Researcher: The target is an adaptor protein ClpS core domain-containing protein from Amycolatopsis.

Target sequence: MHPGGSWIIEIHNDNINTYGGVTLVLTDVLGYTTETAYRVAGDIDRRGKVELAPGPWAEAEKLVAALQVRGLRARLRHA

Starting nanobody, numbered sequentially along the chain: EVQLLESGGGEVQPGGSLRLSCAASGFTVSRSIMSWYRQAPGKQREWVSTIIVDGDTTYAESVKGRFTISRDNAKNTLYLQMSSLRAEDTAVYYCAKLGSGTTMTGTIYPMYYYWGQGTLVTVKP

Modeller: All structures and binding outcomes here are predictions, with no measured affinities behind them.

Researcher: What does Y109L, in the binder's CDR3, do?

Modeller: It lowers predicted affinity. The tyrosine lies against target V40, V50 and L52 and hydrogen-bonds to D43, while its backbone pairs with E51 and A53. Leucine is still hydrophobic but lacks the ring and hydroxyl, which may explain the drop. The mutant cannot be placed reliably, so the starting design remains the parent.

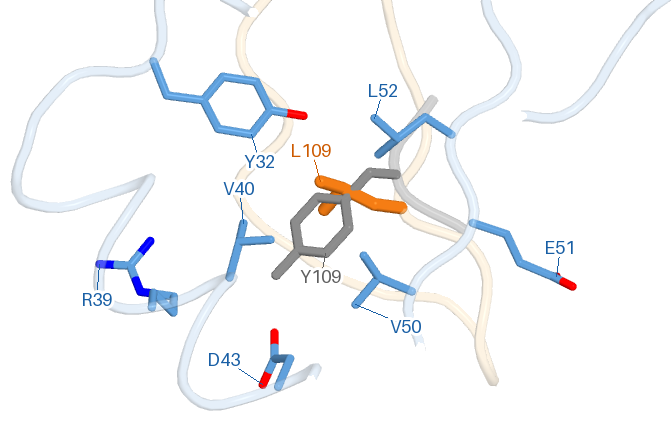
Y109L, with the old side chain in gray, the new one in orange, and target residues including V40, D43 and L52 in blue. Here and below, any dashes link polar atoms that lie close in one sampled model; only those that persist from model to model count as bonds in the text.

Researcher: And I52D/T57Q, in CDR2?

Modeller: Predicted affinity is much lower. Binder I52 only grazes target V29, L63 and A66, and binder T57 just reaches target K62. A charged aspartate could be costly beside that nonpolar patch, but there is no dependable model of this complex, and neither substitution can be blamed individually.

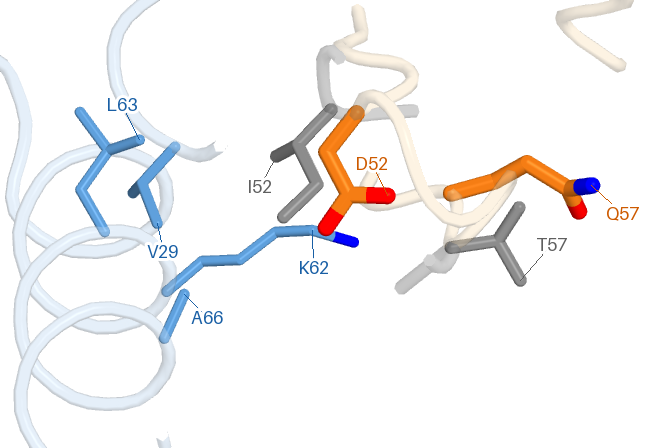
I52D/T57Q beside target V29, K62, L63 and A66.

Researcher: How does D54A, also in CDR2, fare?

Modeller: Its predicted affinity is much higher, and it becomes the parent. The aspartate forms a salt bridge with target R70 and a backbone hydrogen bond with target D28. Alanine gives up the bridge, keeps the backbone bond and rests against D28. Removing a negative charge beside another acid plausibly outweighs the lost bridge. Binder I33 and I52 also settle onto target V29, and binder W47 onto target K62, though binder T50 leaves target E59 and binder S100 loses its hydrogen bond to target Y32.

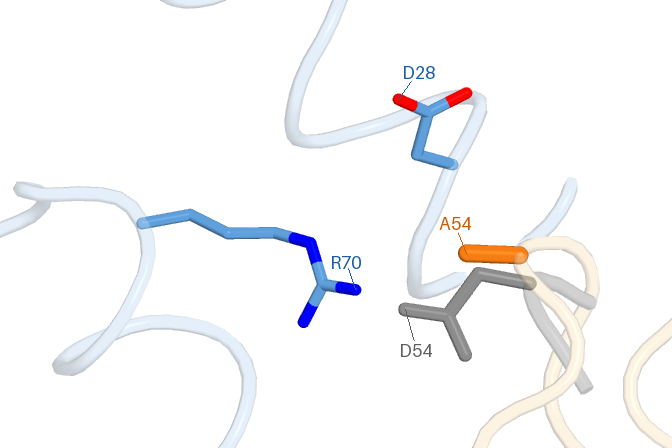
D54A with target D28 and R70.

Researcher: What about Y113N, in CDR3?

Modeller: That mutant has far lower predicted affinity. The tyrosine both leans on target E59 and hydrogen-bonds to it, whereas asparagine makes no lasting contact, probably because it is too short. The packing just gained at binder W47, I52 and A54 also disappears, suggesting that this tyrosine helps seat the wider interface.

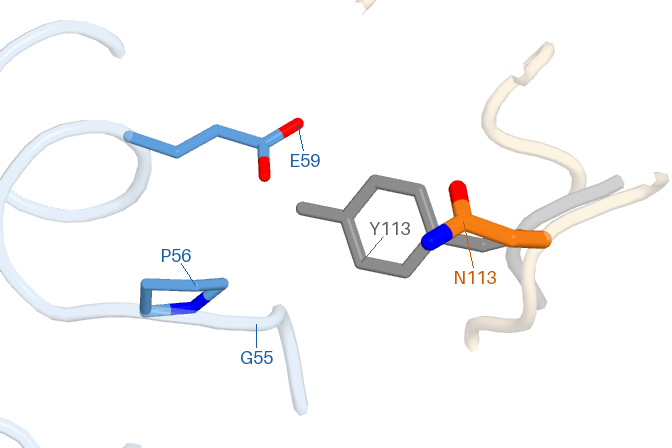
Y113N near target G55, P56 and E59.

Researcher: And M111L in the same loop?

Modeller: Predicted affinity is lower. Methionine lies across target L52 and A53. Leucine keeps L52 and adds a backbone hydrogen bond with A53, but no longer packs against that residue. A flexible, unbranched chain may follow this target strand more closely.

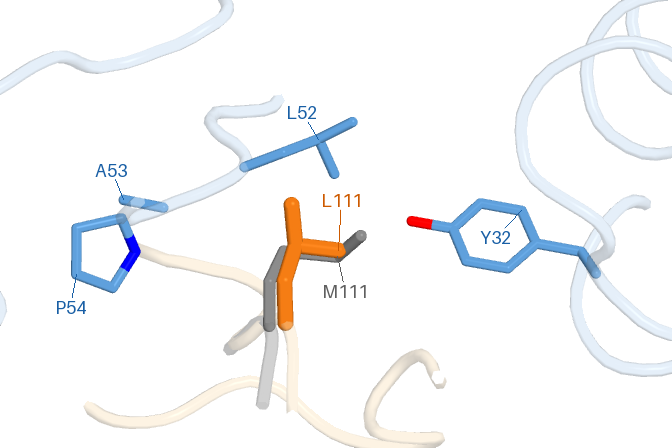
M111L alongside target L52, A53 and P54.

Researcher: What happens with D56S/Y109F, spanning CDR2 and CDR3?

Modeller: The pair gives much lower predicted affinity. In the parent, binder D56 forms a salt bridge with target R70, and binder Y109 hydrogen-bonds to target D43. Serine removes the charge and phenylalanine the hydroxyl. Either loss could matter, and the mutant's placement is too uncertain to show new contacts.

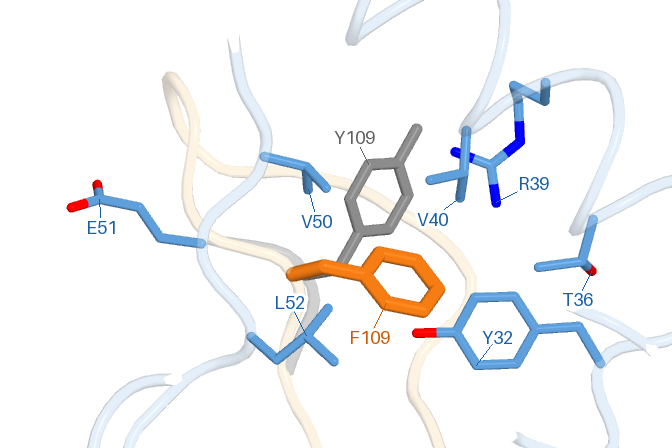
Y109F from the D56S/Y109F mutant, with target Y32, T36, V40 and L52.

Researcher: What does Y109F do alone?

Modeller: Predicted affinity is again much lower, so this substitution suffices for a large drop. The ring keeps target V40 and L52 and picks up Y32 and T36, but loses V50 and D43. Binder M104, G106 and T107 gain contacts, while binder V53 loses a backbone bond to target D28. I infer that the added contacts cannot replace the hydroxyl's bond to D43.

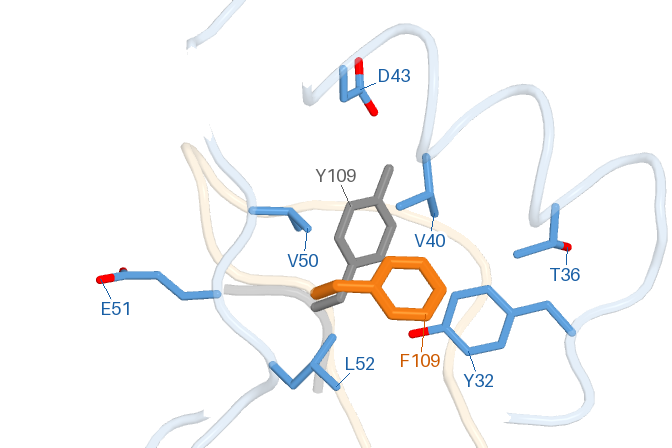
Y109F among target Y32, T36, V40, D43 and L52.

Researcher: And Y109A?

Modeller: Alanine gives lower predicted affinity than the parent. It merely brushes target A53, giving up the tyrosine's packing and hydrogen bonds, and binder M104 comes away from target R47. Like leucine and phenylalanine, its side chain cannot bond to target D43. The contacts do not explain why it costs less than phenylalanine.

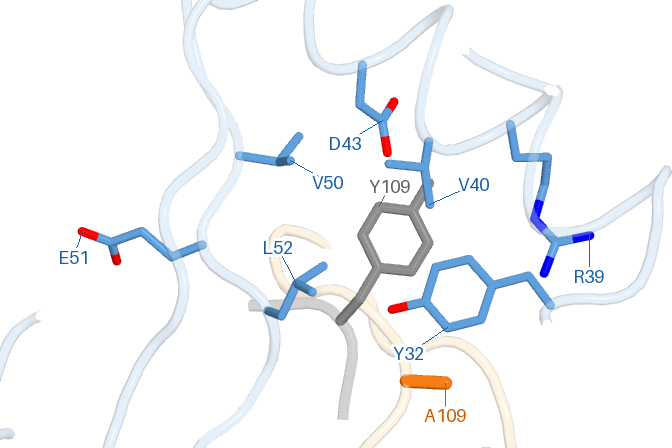
Y109A with target V40, D43, V50 and L52.

Researcher: How about A54R/L98N, in CDR2 and CDR3?

Modeller: Predicted affinity comes out far lower. Binder A54 fits against target D28, and binder L98 lightly touches target L63. Arginine might seem to suit the acidic D28, but it is bulky and target R70 is nearby, while asparagine puts a polar group in place of a nonpolar one. Without a reliable bound structure, both explanations are conjecture.

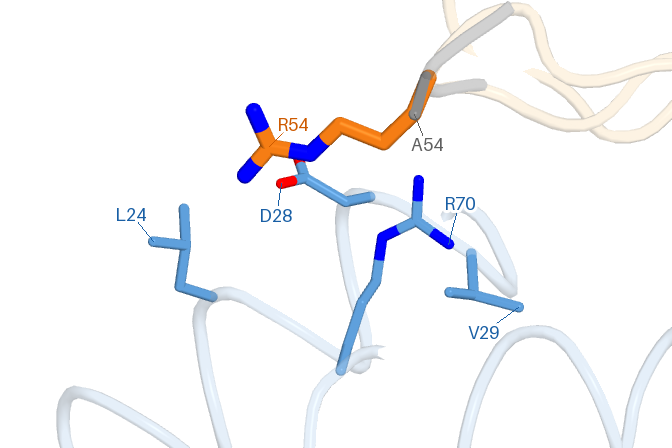
A54R laid onto the parent's pose, near target L24, D28, V29 and R70.

Researcher: And L98N by itself?

Modeller: It too has much lower predicted affinity, so the pair's drop need not come from the arginine. Asparagine gains a hydrogen bond to the backbone of target L30. However, binder I33 loses target V29, and target E59 loses its hydrogen bond from binder Y37 and its packing with binder W47. The leucine may support its neighbours despite having little target contact itself.

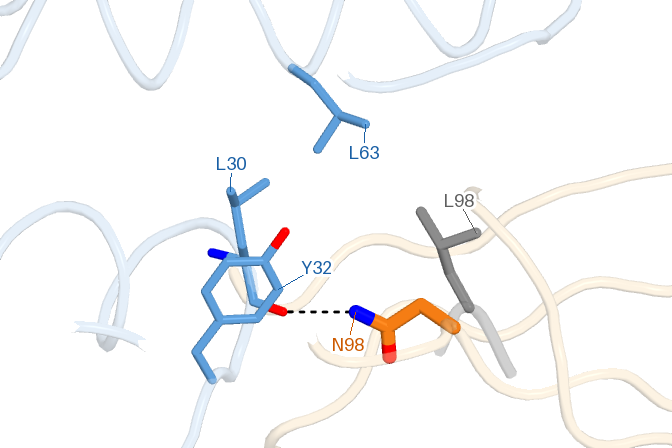
L98N beside target L30, Y32 and L63.

Researcher: What is the result for I33E, in CDR1?

Modeller: Much lower predicted affinity. Isoleucine sits on a hydrophobic patch formed by target V29, L30 and L63. Glutamate would presumably have to shed water there with no positive partner to compensate, although the mutant has no trustworthy placement to confirm this.

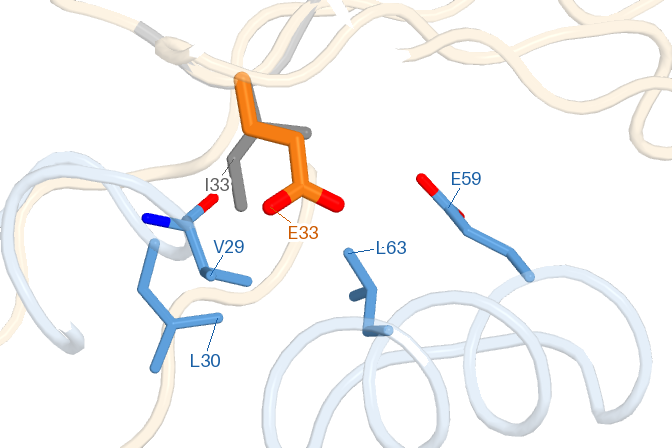
I33E laid onto the parent's pose, with target V29, L30, E59 and L63.

Researcher: Back in CDR2, what does D56N do?

Modeller: It makes predicted affinity far lower. The salt bridge to target R70 becomes a hydrogen bond, and binder V53 loses its backbone bond with target D28. Since asparagine is nearly the same shape as aspartate, the negative charge is probably what counts.

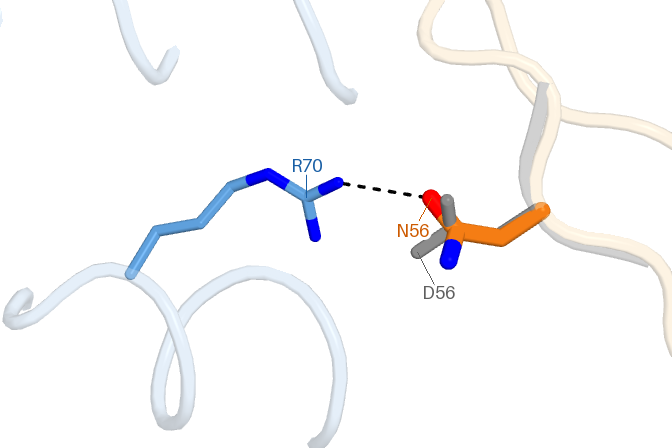
D56N and target R70.

Researcher: And D56E/L98I, across CDR2 and CDR3?

Modeller: Predicted affinity is lower, leaving the D54A mutant as the parent. Glutamate bridges to target K62 as well as R70, and isoleucine skims target E59 instead of L63. Meanwhile, binder I33 loses target V29, and the backbone bond between binder V53 and target D28 goes. Side-chain shape may matter even when the chemistry is preserved, but the two effects cannot be separated.

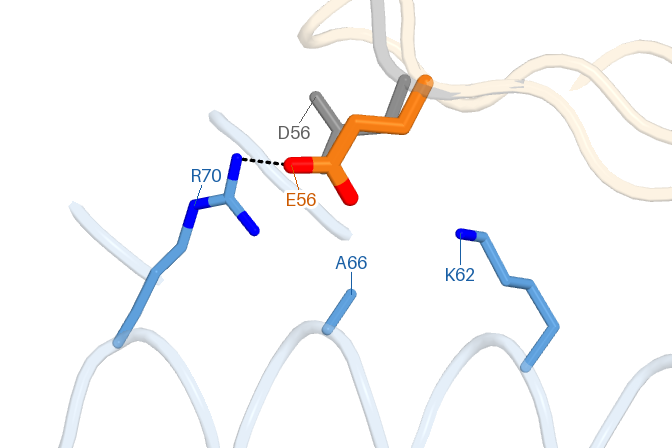
D56E with target K62, A66 and R70.

Researcher: What about S100F, in CDR3?

Modeller: Predicted affinity is higher, so D54A/S100F is now the parent. Serine touches only target Y32, whereas phenylalanine spans L30, Y32 and L52. The ring probably covers a hydrophobic surface that serine is too small to fill. The backbone of binder G101 also gains a hydrogen bond to target Y32, while binder M111 loses its packing against target L52.

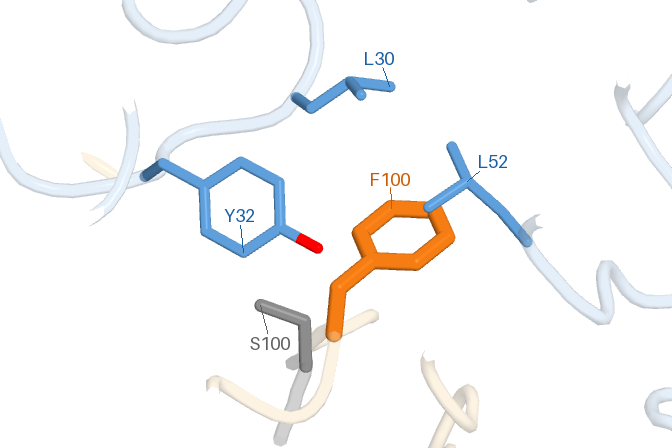
S100F among target L30, Y32 and L52.

Researcher: How does M111Y, further along CDR3, compare with that parent?

Modeller: It has lower predicted affinity. Methionine here runs along target A53, P54 and G55. Tyrosine keeps those, reaches target L52 and adds hydrogen bonds to the backbone of A53 and G55, while binder Y37 loses target P56. The contacts do not clearly explain the result, though both this and M111L fit a preference for methionine's flexibility.

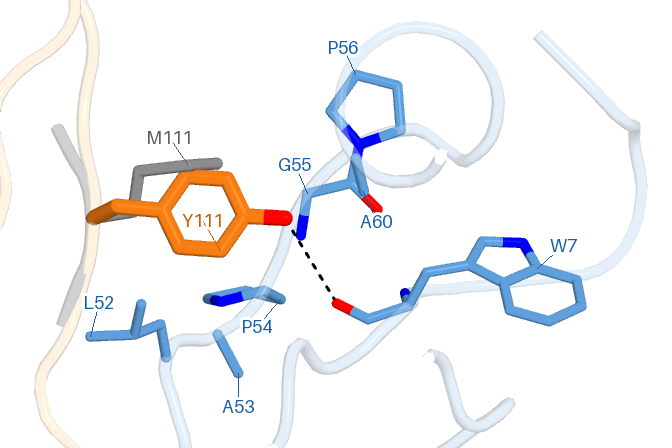
M111Y along target L52, A53, P54, G55 and P56.

Researcher: And Y109G/Y113E, both in CDR3?

Modeller: Together they leave predicted affinity much lower. Glycine removes the side chain that covers target V40, V50 and L52 and bonds to D43. Glutamate replaces a hydrogen-bond donor to target E59 with a like charge that could repel it. No reliable complex emerges, but the result agrees with the single substitutions at both positions.

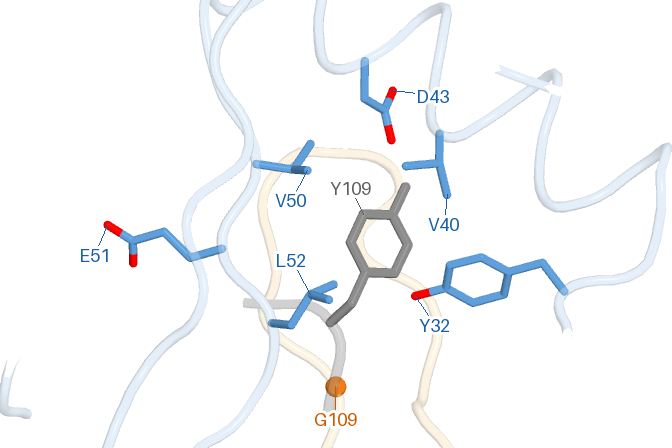
Y109G near target V40, D43, V50 and L52.

Researcher: What does T58F/M104V, in CDR2 and CDR3, give?

Modeller: Higher predicted affinity, and both substitutions are kept. Threonine contacts target K62, while phenylalanine extends to A66 as well. Methionine rests on target D43 and R47, which the shorter valine hardly reaches. Elsewhere, target L52 regains binder M111 and loses binder I108, and binder W115 meets target P3. Broader nonpolar packing on the target helix could explain the gain, but neither substitution appears alone, so neither can take the credit.

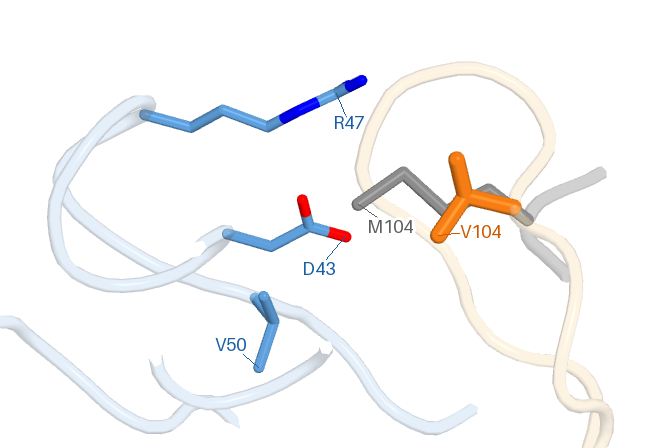
M104V beside target D43, R47 and V50.

Researcher: Which design is best overall?

Modeller: D54A/T58F/S100F/M104V, whose predicted affinity is much higher than the starting design's and whose interface is modelled with confidence.

Its sequence: EVQLLESGGGEVQPGGSLRLSCAASGFTVSRSIMSWYRQAPGKQREWVSTIIVAGDTFYAESVKGRFTISRDNAKNTLYLQMSSLRAEDTAVYYCAKLGFGTTVTGTIYPMYYYWGQGTLVTVKP

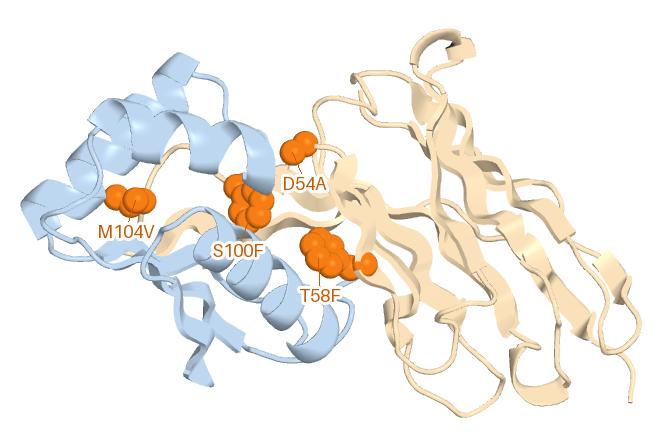
The whole final complex, with the target in pale blue, the binder in pale orange and the side chains that differ from the start as orange spheres.

Researcher: What does this target want from a binder?

Modeller: The predictions favor tyrosines at binder positions 109 and 113, combining ring packing with hydrogen bonds to target D43 and E59, respectively. They favor hydrophobic side chains over target V29, L30, Y32 and L63, supplied by binder I33, I52 and F100, with leucine kept at 98. Binder position 54 does best as a small, neutral alanine beside target D28, position 56 as an aspartate facing target R70, and position 111 as methionine. Binder F58 and V104 are supported only as a pair.

The predictions argue against charge on the hydrophobic patch, a polar residue at binder position 98, neutralizing binder D56 or replacing either of those tyrosines, even with phenylalanine. Extra contacts alone are a poor guide, since M111Y adds several and still has lower predicted affinity.